# Nanobody replacements at the surface of a resolvase HTH domain

The target was a resolvase HTH domain-containing protein from an uncultured Gammaproteobacteria bacterium, possibly a single domain of it: MDEIKQLKKQTKLMRKKRYYKSKLEPKRSKLLLMHSKGASIAEIQRWLLSERIKVNYSTVYRFIKG

The starting binder was a 120-residue nanobody (VHH): EVQLAESGGGLVEPGGSLRLSCAASGRTSDIYPMGWGRQAPGKQRELVATIYSSGYTVYVDSVKGRFTISRDNAKNTVYLQMNSLKPEDTAVYYCNARYQVGRYSEGESWGQGTQVTVSS

Folding the sequences together gives this model.
């Protein structure tokens, strides 16, 4: 039954990645422009929160990194 | 710490082309964008082109269509192909890299610069 637990963990991770992609992808050009102009990952995270998008630092970092 | 070494600057006539190169060394595994900035006499340094690990590129409007940034991930090297050069492009061009430091912070490195002069 450990295989089922692993499959369920994979499903949760895939759903989480899809959710953040759907919230961030429409803003990709703006986020990368902000970052290219010197905004830090933490500053971008703060801006996203002001846009009612709560994502952790590592999610923003991975999105910007690609 | 990341060290950056630029090359490829020079003197060129308006309408000409140059290709800049920048090699990164040191702690390069955490670099995630690299790019080019420039500083003209009496002006502030501005970033002009950035390329991310994904291949996504960002340019300032003044160079769109004329400059192309590219990278060779195996060599940790980025290139700036500059075409249709104008006197306004005259500046010292600096390579830039940003990289992850620890859990929640990032570092930034700038190279020493390479002079690009566009004059008739």
């Amino acid at each position: 039954m450990d295989e089922i637990k692993q499959l369920k963990k994979q499903t949760k991770l895939m759903r989480k990645k899809r959710y953040y992609k759907s919230k961030l992808e429409p803003k990709r050009s703006k986020l990368l422009l902000m970052h290219s102009k010197g905004a830090s990952i933490a500053e971008i995270q703060r801006w996203l929160l002001s846009e009612r998008i709560k994502v952790n630092y590592s999610t923003v970092y991975r999105f910007i990194k690609g | 710490e990341v060290q950056l070494a630029e090359s490829g600057g020079g003197l060129v006539e308006p309408g000409g082309s140059l290709r800049l190169s920048c090699a990164a060394s040191g702690r390069t595994s955490d670099i995630y964008p690299m790019g080019w900035g420039r500083q003209a006499p009496g002006k502030q340094r501005e970033l002009v082109a950035t390329i991310y690990s994904s291949g996504y590129t960002v340019y300032v409007d003044s160079v769109k269509g004329r400059f192309t940034i590219s990278r060779d991930n195996a060599k940790n090297t980025v290139y700036l192909q500059m075409n249709s050069l104008k006197p306004e492009d005259t500046a010292v061009y600096y390579c830039n890299a940003r990289y992850q430091v620890g859990r929640y912070s990032e570092g930034e490195s700038w190279g020493q610069g390479t002079q690009v002069t566009v004059s008739s």

The site comprised a helical stretch of the target from R28 to K37, the loop G38–S40, the adjoining I41, and the C-terminal segment from Y57 to G66. Numbering is sequential along each chain and follows no antibody scheme. All structures and binding effects were computed, and no binder was made or assayed. Each design was compared with the parent sequence, meaning the best design up to that point.

## CDR2 and the base of CDR3

If T50→S and R98→H were made together, the binder was predicted to bind the target less well. In the parent sequence, T50 rested against target S36, while R98 lay on target H35 and G38 and hydrogen-bonded to the backbone of H35 and A39. Histidine may be too short for those bonds, but the variant could not be placed reliably.

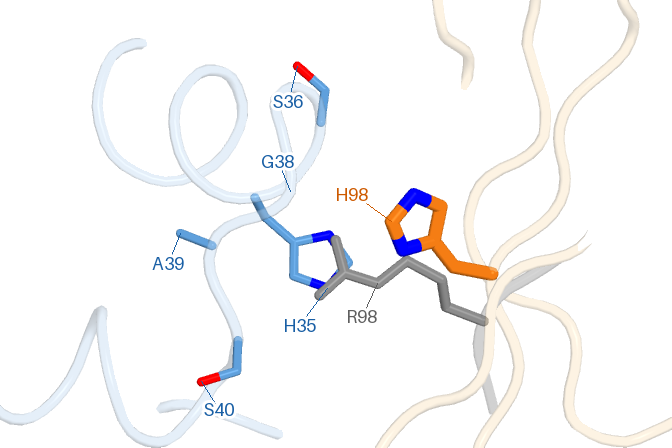
R98→H near target H35, G38 and A39, with the old side chain in gray, the new one in orange and target residues in blue. Dashes in these pictures mark polar contacts in a single prediction; only those that persist from model to model count as bonds in the text.

The predicted effect of Y52→E with R98→M was detrimental. Binder Y52 had contacted target L32, H35 and I64, and hydrogen-bonded to H35 and the backbone of L32 and S36. Glutamate would put a charge against a partly nonpolar patch, and methionine lacks arginine's side-chain donors. No dependable binding geometry emerged.

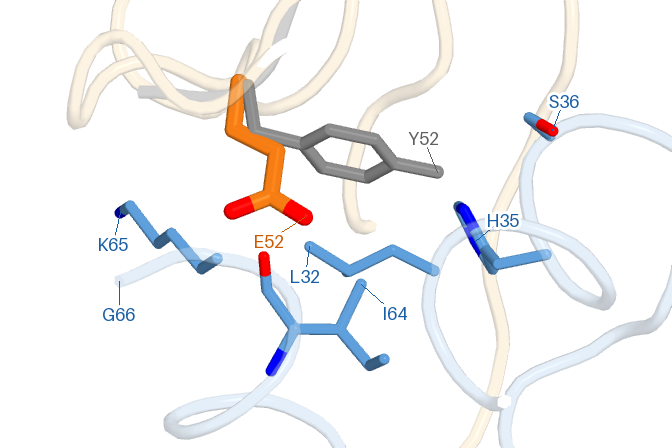
Y52→E laid onto the earlier design's pose, near target L32, H35, S36 and I64.

Owing to V58→T and R98→L, the modelled complex weakened. Binder V58 had made nonpolar contact with target L32, L33 and S36, which threonine may suit less well. The orientation was again uncertain. All three designs had lost R98, suggesting that it mattered, although none changed it alone.

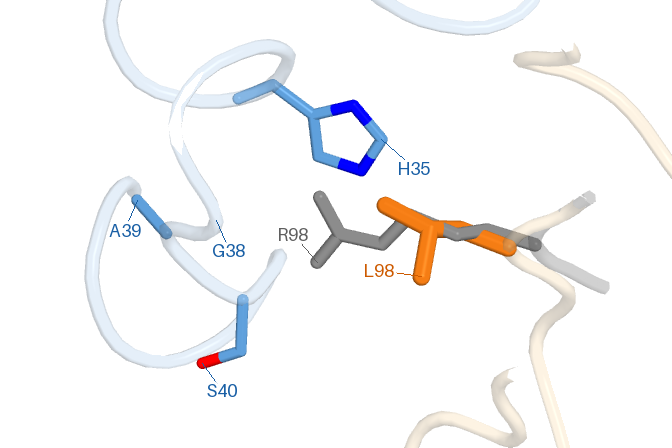
R98→L laid onto the earlier design's pose, near target H35, G38, A39 and S40.

## CDR2 along the L32 helix

Against the target, the Y56→I variant was predicted to outperform the parent sequence, and it was carried forward. Tyrosine had contacted target R28 and L32 and hydrogen-bonded to S29. Isoleucine kept only L32, a natural partner for an aliphatic side chain, and binder T50 loosened from target S36. These losses did not explain the gain.

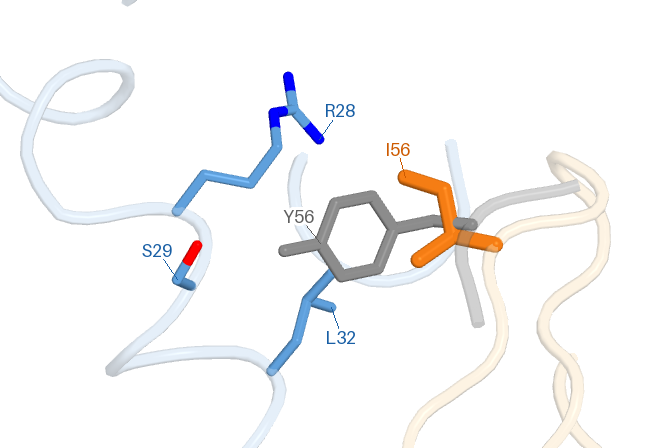
Y56→I beside target R28, S29 and L32.

The computed interaction between the target and the T50→A, I56→H variant benefited, and both replacements were kept. Position 50 only grazed target S36 before and after. Binder H56 retained target L32 and recovered R28, perhaps because a flat ring lies well against arginine. Binder E106, in CDR3, gained a hydrogen bond to target H35 and left S40. Neither replacement could be credited alone.

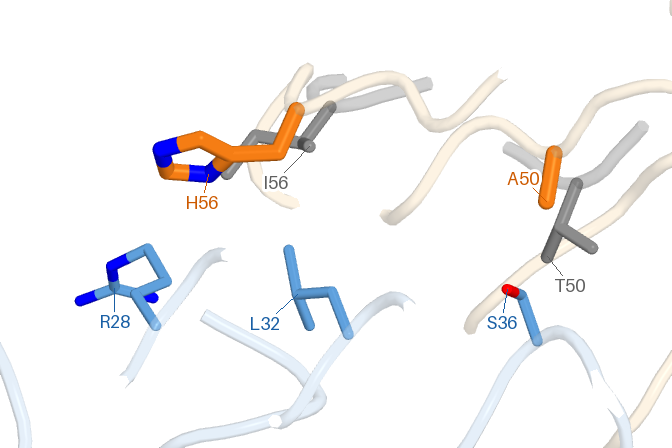
I56→H and T50→A with target R28, L32 and S36.

With Y52→S, the binder was expected to bind more weakly, and the replacement was dropped. Serine only brushed target L32, I64 and K65, forfeiting the tyrosine's packing and hydrogen bonds. Binder H56 also lost target L32. New bonds from binder S53 to the target K65 backbone apparently did not make up for the missing ring.

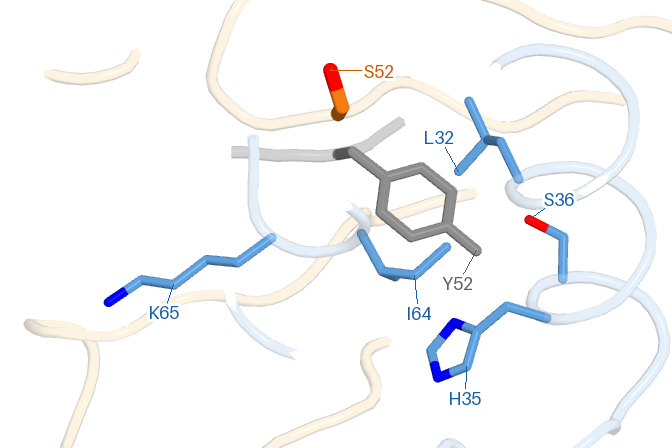
Y52→S among target L32, H35, S36, I64 and K65.

## CDR1 and CDR2 around H35 and the target's C terminus

The effect of P33→S and S54→T on predicted binding was unfavorable. In CDR1, P33 had rested on target H35, whereas serine held no lasting contact. Binder S54 had touched target G66 and formed a backbone hydrogen bond with K65, but threonine merely skimmed this segment. Either loss could have contributed.

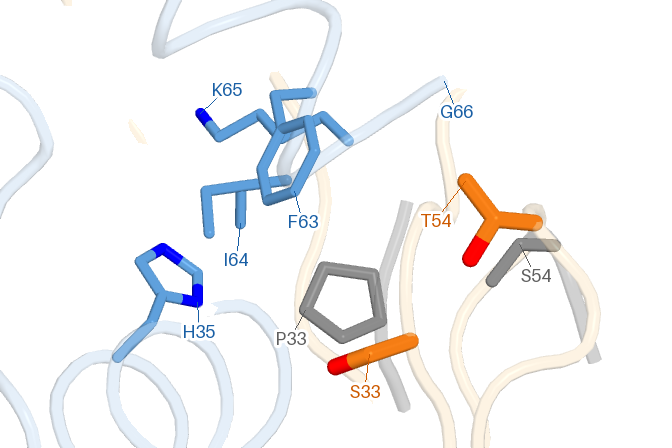
S54→T and P33→S with target H35 and F63–G66.

As a result of Y32→F and S54→T, the complex was predicted to weaken. Binder F32 kept the ring contacts with target H35, Y61 and K65 and added I64, but had no hydroxyl to bond to H35. Binder T54 again lost the backbone bond to target K65. The parent sequence was retained.

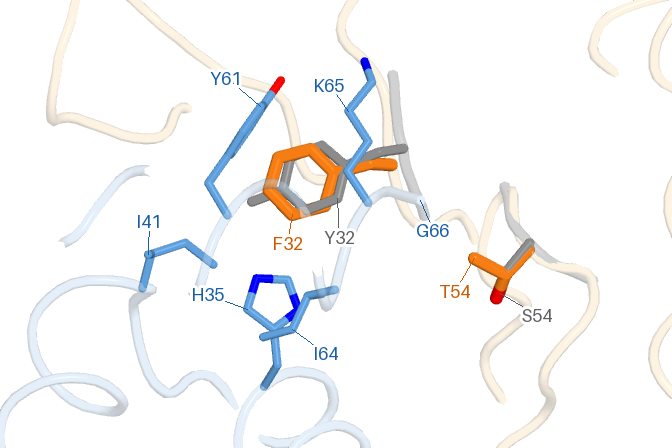
Y32→F and S54→T with target H35, Y61 and I64–G66.

The A50→Q, Y52→A variant performed far worse than the parent sequence in the prediction. Alanine removed the ring between target L32, H35 and I64, while glutamine added bulk near S36. No reliable complex was obtained, so an emptied pocket and crowding both remained possible causes.

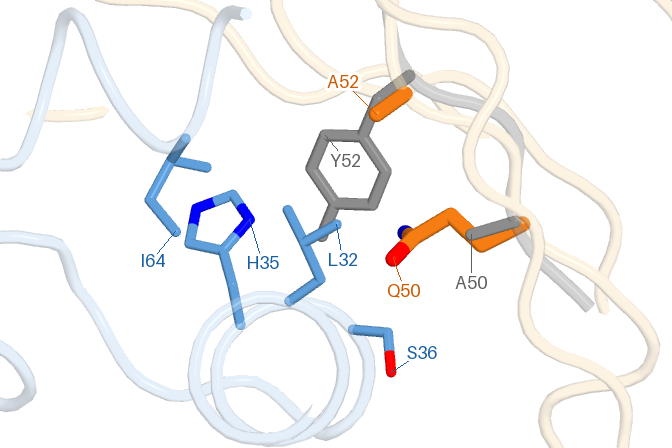
Y52→A and A50→Q near target L32, H35, S36 and I64.

The modelled interaction between the target and the S54→N, V58→A variant suffered greatly. Asparagine may have disturbed the backbone pairing with target K65, and alanine offered less surface than valine to target L32, L33 and S36. The binder's placement was too uncertain to check either idea.

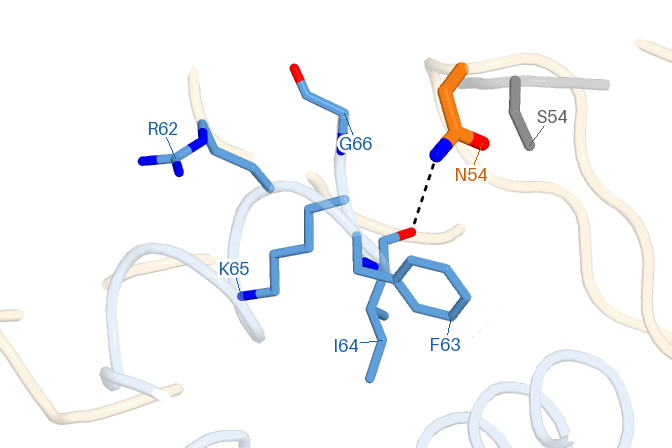
S54→N beside target R62–G66.

When Y32→F was combined with S53→R, the binder was predicted to bind better, and this design became the parent sequence. Binder F32 exchanged the tyrosine's side-chain contacts for a backbone hydrogen bond to target K65, while R53 only grazed K65 and G66. In CDR3, R98 gained a backbone bond to target K65, and Y104 settled onto target S58 and Y61. Binder S54 and Q100 lost their contacts. Since Y32→F had fared worse alongside S54→T, the accompanying replacement seemed to matter, perhaps by reseating the loops.

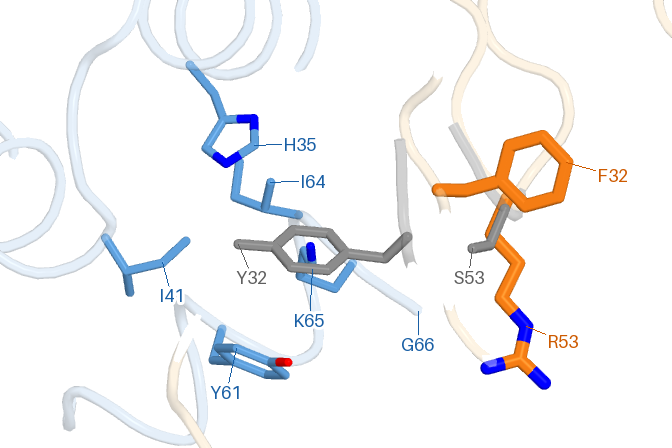
Y32→F and S53→R with target H35, Y61 and I64–G66.

## CDR3 and the aromatic contacts of CDR1 and CDR2

The computed effect of R103→W with E106→P was strongly detrimental. Binder R103 had scarcely reached target Y61, and W103 formed a backbone bond to target Y57 as binder Y104 lost its own. E106 had hydrogen-bonded to target H35 and formed a salt bridge with K65, neither of which proline could supply. Binder F32 and R98 also lost their backbone bonds to target K65.

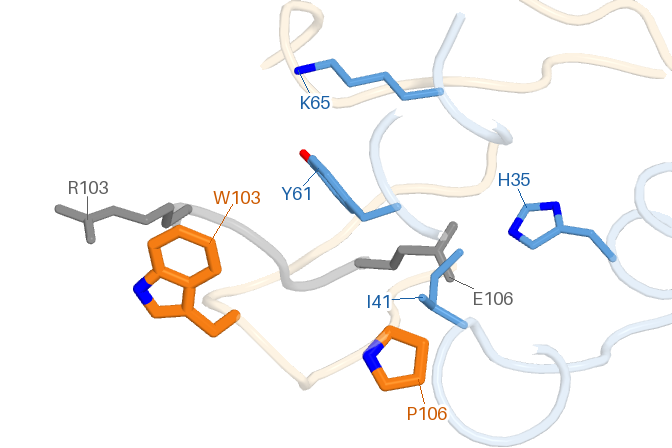
E106→P and R103→W with target H35, I41, Y61 and K65.

Owing to Y52→K, the predicted complex weakened sharply and had no well-defined geometry. A flexible, charged chain was probably a poor substitute for a ring against target L32, H35 and I64, particularly on this lysine- and arginine-rich target.

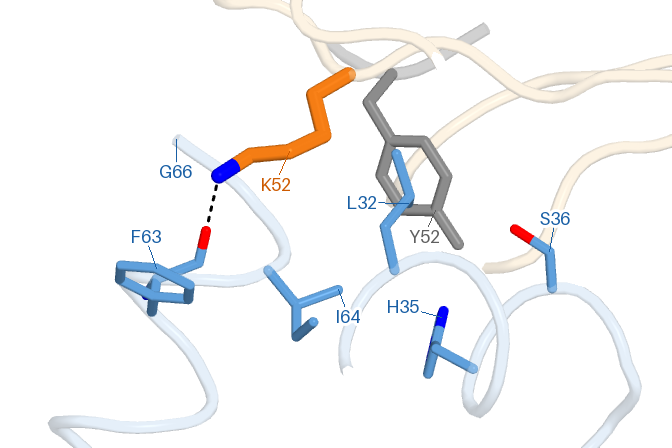
Y52→K near target L32, H35, S36 and I64.

Against the target, the E106→S variant was predicted to perform far worse than the parent sequence. Short and uncharged, serine kept neither the bond to target H35 nor the salt bridge with K65. The binder shifted: its F32 moved onto target H35, Y61 and I64, its P33 left H35, and framework L47 left target S36. This single replacement suggested that the glutamate held the binder in position.

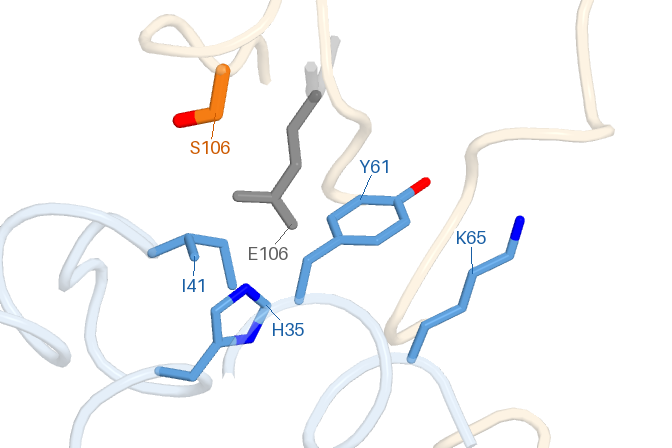
E106→S with target H35, I41, Y61 and K65.

The interaction between the target and the F32→W, Y52→F variant was predicted to benefit, and both replacements were carried forward. Binder W32 kept the backbone bond to target K65. F52 lost the tyrosine's hydrogen bonds but still lay against target L32, H35 and I64, while binder R98 gained a hydrogen bond to H35. The contributions were not separable, but the ring at 52 appeared more important than its hydroxyl.

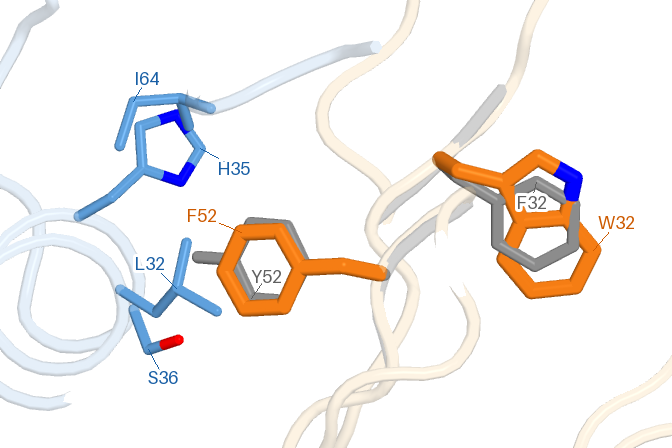
Y52→F and F32→W with target L32, H35, S36 and I64.

## The tips of CDR2 and CDR3

If S54→W and Y59→E were introduced, binding was expected to be poorer, and neither was kept. Tryptophan pressed on target G66, which serine had only brushed, but binder F52 lost target H35. Binder position 59 had no persistent target contact in either form. Bulk at 54 may have displaced the neighboring ring.

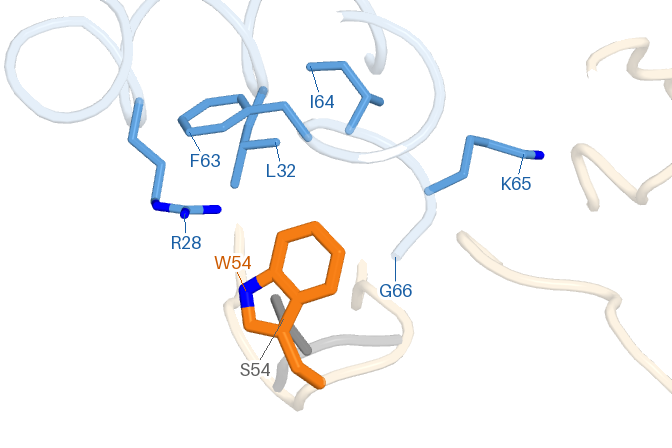
S54→W near target L32 and F63–G66.

The effect of R53→H with S54→L on modelled binding was adverse. Histidine, like arginine, stayed at the fringe of target K65 and G66, and leucine added contact with G66. The contacts offered no clear reason for the decline.

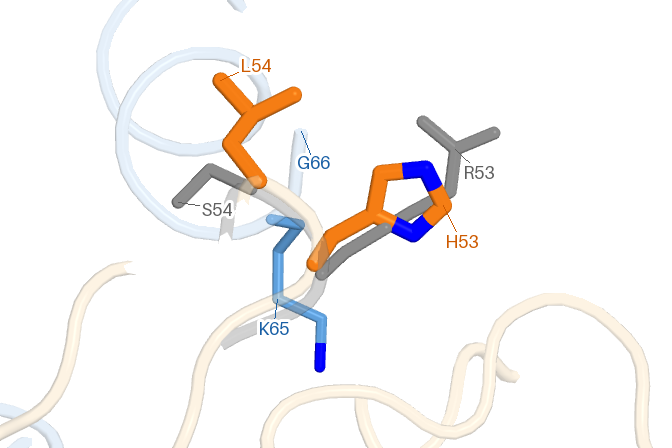
R53→H and S54→L beside target K65 and G66.

With Y104→V, the predicted complex remained about as strong as before, and the parent sequence stood. Valine kept the backbone bond to target Y57 and the packing against Y57 and Y61, but lost S58 and the hydrogen bond to R62. Those extra tyrosine contacts therefore seemed dispensable.

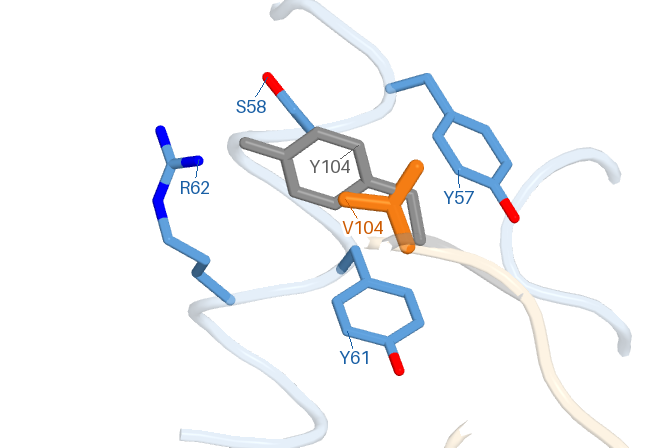
Y104→V against target Y57, S58, Y61 and R62.

## The interface as a whole

The best design differed from the start by Y32→W, T50→A, Y52→F, S53→R and Y56→H. It was predicted to bind far better than the starting nanobody, and its interface was modelled with confidence.

Its sequence was: EVQLAESGGGLVEPGGSLRLSCAASGRTSDIWPMGWGRQAPGKQRELVAAIFRSGHTVYVDSVKGRFTISRDNAKNTVYLQMNSLKPEDTAVYYCNARYQVGRYSEGESWGQGTQVTVSS

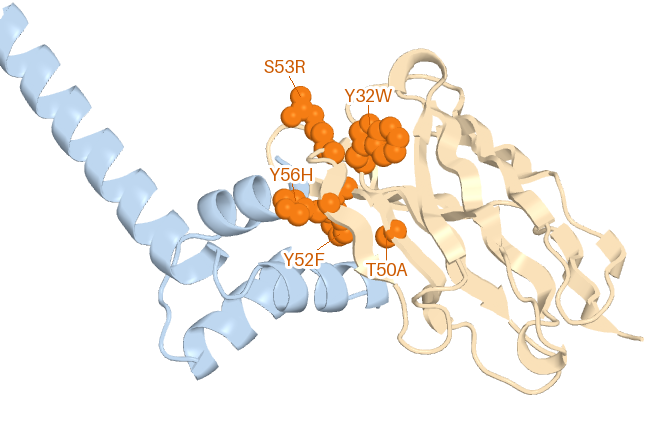
The whole final complex, with the target in pale blue, the binder in pale orange and side chains that differ from the start as orange spheres.

The predictions favored a binder organized around target H35 and K65. The clearest preferences were for an aromatic ring at binder position 52, against target L32, H35 and I64, and glutamate at 106, linking H35 and K65. Paired replacements gave weaker support for arginine at 98, reaching the target backbone at H35 and A39, proline at 33 on H35, and valine at 58 on target L32.

Binder position 56 lay on target L32 and accepted isoleucine or histidine. Position 32 held an aromatic residue throughout and ultimately bonded to target K65 through the backbone. Position 104 accepted either tyrosine or valine against target Y57 and Y61.

The predictions disfavored small or charged residues at binder position 52 and loss of the acid at 106. Every design that replaced R98 or enlarged S54 also fared worse, although each carried a second replacement.